User: The target is sex-regulated protein janus-B from Drosophila pseudoobscura pseudoobscura.

Target sequence: MKILNCFSLIGQCAKPILRTYTSPAADLLKLPRVDIKEGKLRYLLLSVYIHGETKHARTVVRGWNTDSHDDIYYKNVRAMEKLGLCTKCLGGGKMDNDESARKIKIHGSCKTFGAANHHKTKEILLSSSKYKNFNITVKK

Starting minibinder sequence: GRRELVRQVKEATEAVVIIANQFSFAESLERLLEGFLKVMQENGLSLQEAKELLEEVSKEEEDEEIALHALVMIEVVEKFMQ

The predicted pose of the binder on its target:
């Protein structure tokens, strides 16, 4: 009872701190793991990490309708730099994202960054609430 | 022993990582803190002892999601120690 009451008080005192907590690590954890548009798109698999501490990273999927994977890269690098975070591209490809049919086809590569590990991309998509029930296929 | 305690802290962290996609950032942190406090209570750990276990999880864990969640919890614990 004594120990439980002490820990209950710690938990209650923490709630205001947790609601507004921010730091580079917290900003990494707040990043959407997936941010992709519907339709035929180019995508990149990105490792975002705390500058100088590559051990603490988050792998994210970013994609939209563009003629260049480089556009995706530089937009995301700038966004991450504003948060004090560094970005490394792990490769790219293309997706056919048909949200009405709940199907995604992942394929291809990026000329600048090479092919992403599309099976890793599939794992990340399936971990998200929006895409967890999609039929996601990888083409060579 | 210490290895068992590290395992309990890792498992408490992983339990939140598995369901994190169902919650906001703040809700996930609240669940992390609750699981962490439960491990402390069950094992009679001080905040400093529990922080050291989190540090081991954050440094040694290969799953980047588990490691990152542990890091954020270390930072939260540090705020309570100051």
């Amino acid at each position: 009872m004594k120990i439980l009451n002490c820990f209950s008080l710690i938990g209650q005192c923490a709630k205001p701190i947790l609601r507004t907590y921010t730091s580079p690590a917290a900003d990494l954890l707040k990043l959407p793991r997936v941010d992709i548009k519907e339709g035929k798109l180019r995508y990149l698999l990105l490792s975002v990490y705390i500058h100088g501490e590559t051990k603490h990273a988050r792998t994210v999927v970013r994609g939209w309708n563009t003629d260049s994977h480089d556009d995706i890269y530089y937009k995301n690098v700038r966004a991450m730099e504003k948060l004090g975070l560094c970005t490394k591209c792990l490769g790219g490809g293309k997706m056919d994202n048909d949200e009405s049919a709940r199907k995604i086809k992942i394929h291809g590569s990026c000329k600048t960054f090479g092919a992403a590990n599309h099976h890793k991309t599939k794992e990340i998509l399936l971990s998200s609430s929006k895409y967890k029930n999609f039929n996601i296929t990888v083409k060579k | 022993g210490r290895r068992e305690l590290v395992r309990q802290v890792k498992e408490a962290t992983e339990a939140v990582v598995i369901i994190a996609n169902q919650f906001s950032f703040a809700e996930s942190l609240e669940r992390l803190l609750e699981g962490f406090l439960k491990v402390m209570q069950e094992n009679g750990l001080s905040l400093q002892e529990a922080k050291e276990l989190l540090e081991e999880v954050s440094k040694e864990e290969e799953d980047e999601e588990i490691a990152l969640h542990a890091l954020v919890m270390i930072e939260v614990v540090e705020k309570f120690m100051q």

Advisor: All structures and binding effects here are computed estimates, untested by experiment.

User: Is binding impaired by Lys59→Arg in the binder?

Advisor: No, it's predicted to be preserved. Lys59, in the binder's third helix, only grazes the target's Lys55, and arginine does the same. One long, positive side chain replaces another at the edge of the interface, which probably explains the similar result. The starting design stays.

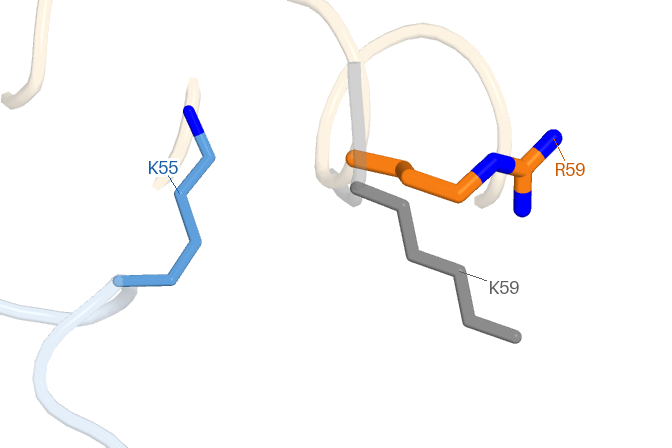
Lys59→Arg beside the target's Lys55, with the old side chain gray, the new one orange and the target residue blue. Throughout, dashed lines are the polar contacts of just the one model drawn; the discussion ignores those that don't recur across predictions.

User: Would Glu65→Tyr tighten or loosen the grip on the target?

Advisor: Loosen it, according to the prediction. Glu65, in the binder's fourth helix, forms salt bridges with the target's Arg33 and Arg58. Tyrosine lies against the target's Leu29 and Arg58 and hydrogen-bonds to the latter, but it is neutral. Those contacts apparently cannot make up for the lost charge pairing, and glutamate stays.

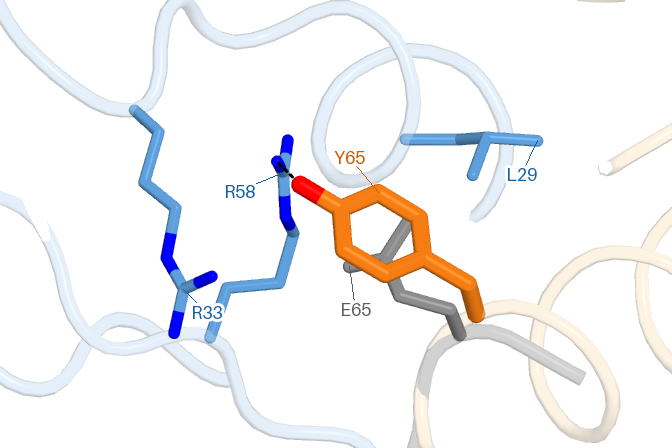
Glu65→Tyr with the target's Leu29, Arg33 and Arg58.

User: State how Gln41→Lys alters the interaction between binder and target.

Advisor: It leaves the predicted interaction about the same. Gln41, in the binder's second helix, rests against the target's Ile3 and Phe7. Lysine keeps the Phe7 contact and trades Ile3 for Leu4. The carbon stem of either side chain seems adequate for this nonpolar patch, and the substitution is not adopted.

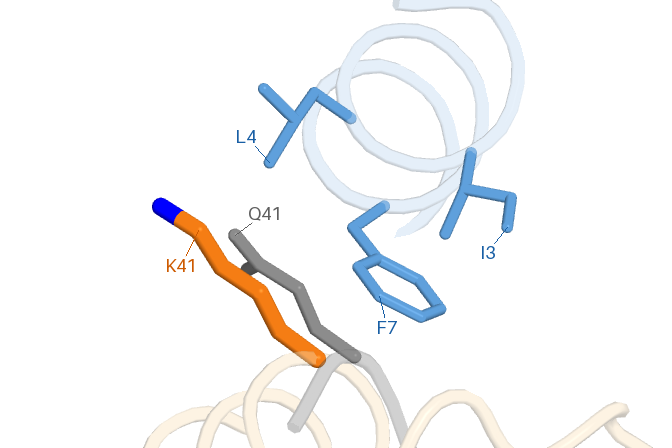
Gln41→Lys with the target's Ile3, Leu4 and Phe7.

User: Does the Asn21→Asp candidate bind more tightly than the best design so far?

Advisor: Yes, it's predicted to bind more tightly. Asn21, in the binder's first helix, hydrogen-bonds to the backbone of the target's Ser127. Aspartate instead engages Ser129 in the adjoining target loop, bonding to both its backbone and its side chain. A carboxylate accepts hydrogen bonds well from backbone amides and hydroxyls, which may explain the gain. Asp21 is carried forward.

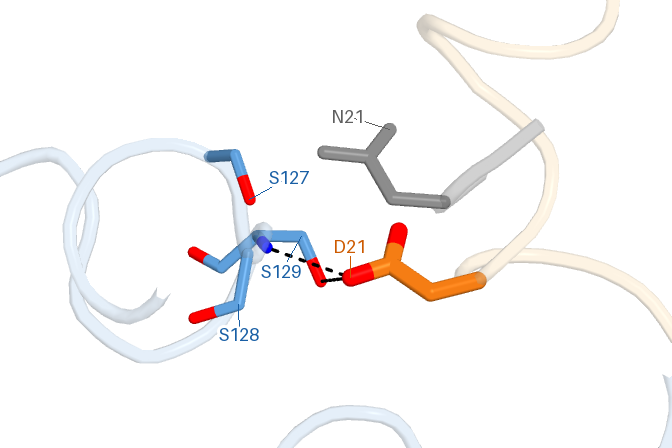
Asn21→Asp with the target's Ser127, Ser128 and Ser129.

User: Describe the binding consequence of Phe80→Ile.

Advisor: A slight predicted improvement. Phe80, in the binder's fourth helix, meets Ala14 and Ile17 on a target helix. The smaller isoleucine keeps only Ala14, while the binder's Lys79 picks up Ile17. A compact hydrophobic side chain may let the helices fit together a little more comfortably. Ile80 joins Asp21 in the best design so far.

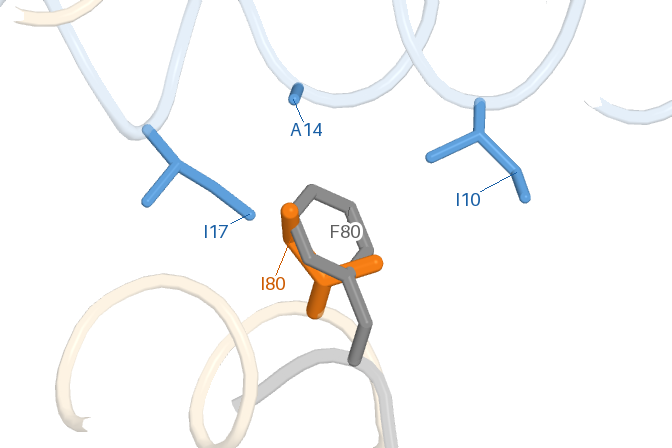
Phe80→Ile with the target's Ile10, Ala14 and Ile17.

User: Is binding impaired by Glu65→Asn?

Advisor: Yes, the modeled binding is impaired. Asparagine still touches the target's Arg33 and hydrogen-bonds to Arg58, but glutamate's salt bridges disappear. With a large and a small neutral side chain both falling short, the negative charge is probably what matters beside these arginines. The binder keeps Glu65.

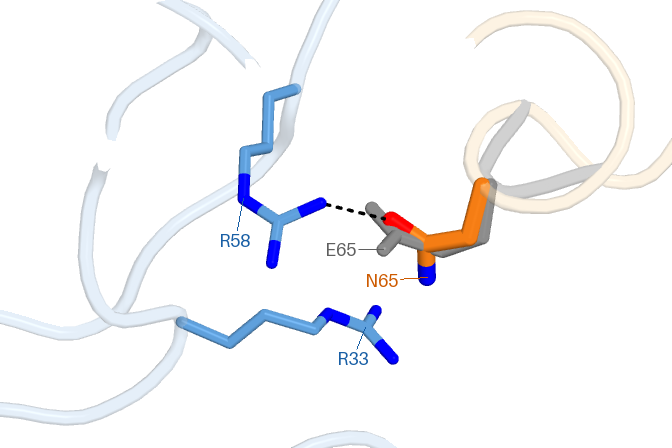
Glu65→Asn with the target's Arg33 and Arg58.

User: Would Lys59→Asp tighten or loosen the grip?

Advisor: Neither, the prediction suggests. In the best design so far, Lys59 makes a backbone hydrogen bond to the target's Lys55. Aspartate sits against that lysine and forms a salt bridge with it. An ion pair at the rim competes with water, which could be why this one brings no clear benefit. The binder keeps Lys59.

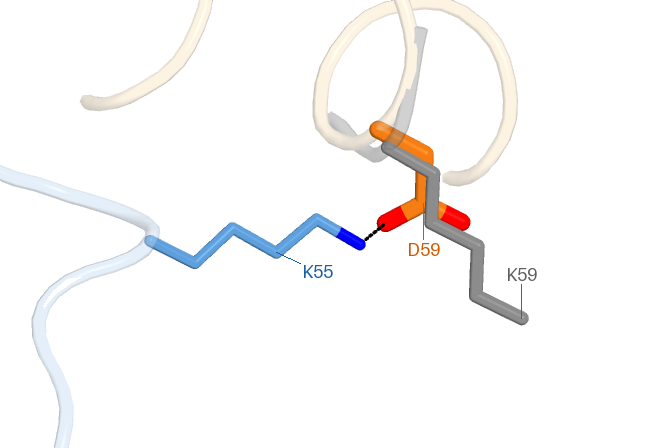
Lys59→Asp with the target's Lys55.

User: State how Glu75→Leu alters the interaction.

Advisor: The computed interaction is slightly diminished. Glu75, in the binder's fourth helix, hydrogen-bonds to the target loop residues Tyr21 and Ser23. Leucine's side chain cannot make those bonds and only brushes these residues and the target's Ala25. This spot appears to prefer a polar partner, and glutamate is retained.

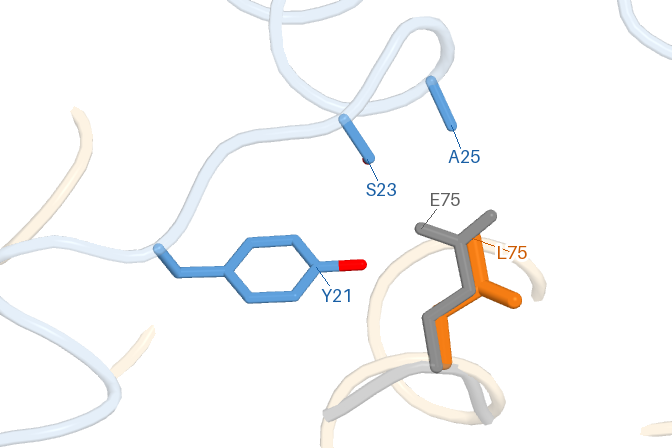
Glu75→Leu with the target's Tyr21, Ser23 and Ala25.

User: Does the His69→Val candidate bind more tightly than the best design so far?

Advisor: No, it's expected to bind less tightly. Both side chains reach the target's Leu29 from the binder's fourth helix, so the local contact doesn't explain the drop. Several contacts shift elsewhere: for example, the binder's own Leu29 and Leu33 part from the target's Tyr21 and Leu18, respectively. Valine may subtly change how the binder sits. Histidine stays.

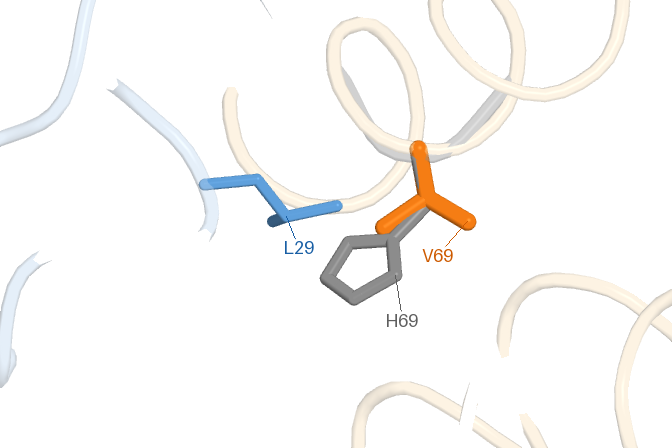
His69→Val with the target's Leu29.

User: Briefly, what is the binding consequence of Val77→Ile?

Advisor: Essentially none is predicted. Position 77 lies in the binder's fourth helix, but neither valine nor isoleucine makes lasting contact with the target. The extra carbon presumably has nothing to offer the interface, and valine remains.

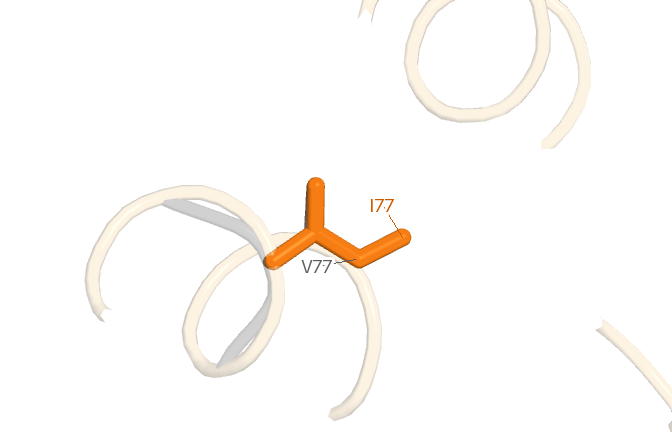
Val77→Ile, with no target residue near enough to be drawn.

User: Is binding impaired by Leu47→Met?

Advisor: No, the predicted binding is preserved. Leu47, in the binder's third helix, has no consistent target contact in the best design so far, and methionine only skims the target's Ile10. Such a glancing hydrophobic contact probably adds too little to matter. Leucine is kept.

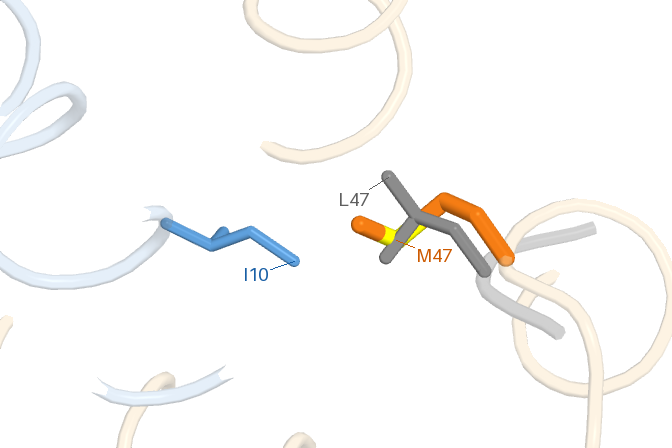
Leu47→Met with the target's Ile10.

User: Would Val72→Lys tighten or loosen the grip?

Advisor: Loosen it greatly, by the prediction. Val72, in the binder's fourth helix, nestles against the target's Ala25 and Leu29. Lysine keeps Leu29 and gains contact with the target's Tyr21, including a backbone hydrogen bond, but loses Ala25. The binder's Phe25, Leu33 and Met40 also lose their respective contacts with the target's Leu29, Leu18 and Phe7. A long, charged side chain in this nonpolar patch is likely costly to bury and disruptive to the surrounding fit. Valine stays.

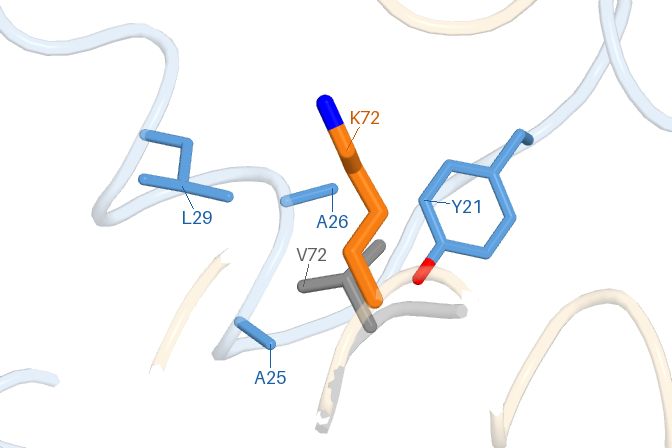
Val72→Lys with the target's Tyr21, Ala25, Ala26 and Leu29.

User: State how Ile74→Ser alters the interaction.

Advisor: The predicted interaction is slightly enhanced. Neither side chain at this position in the binder's fourth helix holds a stable contact with the target. Elsewhere, the binder's Leu29 and Leu33 lose touch with the target's Tyr21 and Leu18, so the contacts don't explain the gain. Ser74 is carried forward.

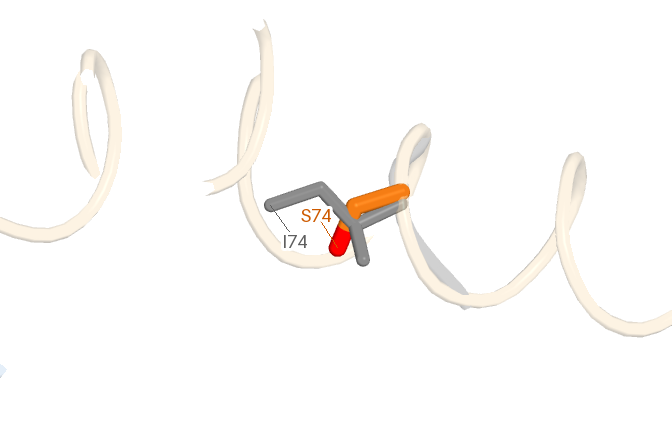
Ile74→Ser, with no target residue near enough to be drawn.

User: Does the Arg7→Lys candidate bind more tightly than the best design so far?

Advisor: No, about as tightly in the prediction. Position 7, in the binder's first helix, makes no sustained target contact with either side chain, and the positive charge is conserved. Little seems to change for the target, and arginine remains.

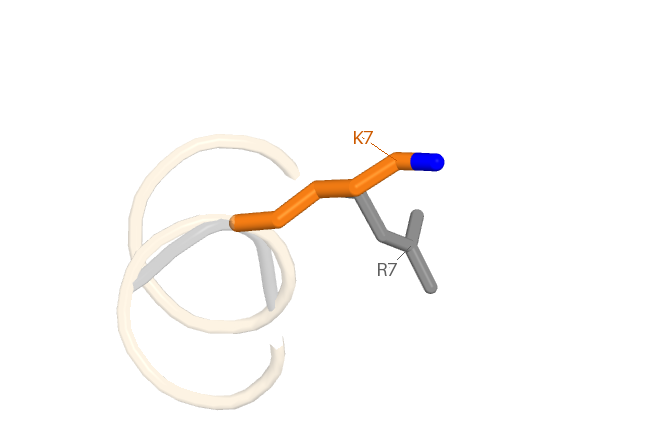
Arg7→Lys, with no target residue near enough to be drawn.

User: Which design is best overall?

Advisor: The one carrying Asn21→Asp/Ile74→Ser/Phe80→Ile, which is predicted to bind far better than the start, with a confidently modeled interface. Asp21 brings the clearest step, and the other two bring slight ones.

Final sequence: GRRELVRQVKEATEAVVIIADQFSFAESLERLLEGFLKVMQENGLSLQEAKELLEEVSKEEEDEEIALHALVMSEVVEKIMQ

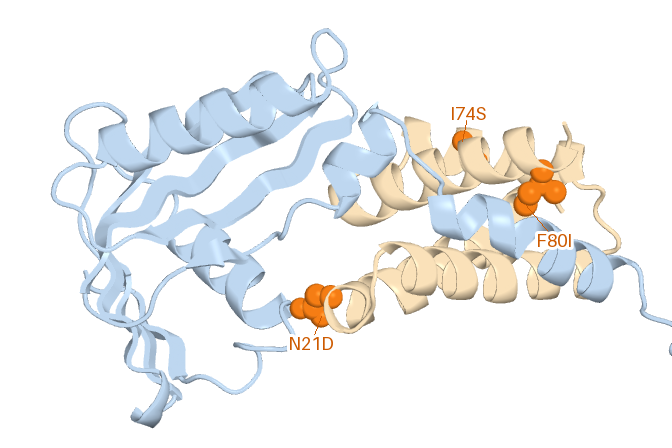
The whole final complex, with the target pale blue, the binder pale orange and the side chains of Asn21→Asp/Ile74→Ser/Phe80→Ile as orange spheres.

User: What does this target want from a binder?

Advisor: The predictions favor a hydrophobic center flanked by well-matched polar groups. The binder's fourth helix carries much of the interface, with Leu68, Leu71, Val72 and Val76 covering the target surface around Leu18, Ala25 and Leu29. From the binder's second helix, Phe25 and Leu29 join that patch, while Leu37 and Met40 meet the target's Phe7. Of these, only position 72 is varied, and it strongly favors compact, nonpolar valine over lysine. Along the fourth helix, histidine is preferred to valine at 69, and isoleucine slightly to phenylalanine at 80.

Around that center, the predictions favor acidic binder residues: Glu65 for the target's Arg33 and Arg58, Asp21 for its Ser129 and, more mildly, Glu75 for its Tyr21 and Ser23. Serine at binder position 74 helps slightly for unclear reasons, and the substitutions tried at 7, 41, 47, 59 and 77 make little difference. The changes to avoid, by these predictions, are neutralizing position 65, putting valine at 69, removing the hydrogen bonds at 75 and, above all, placing a long, charged side chain at 72.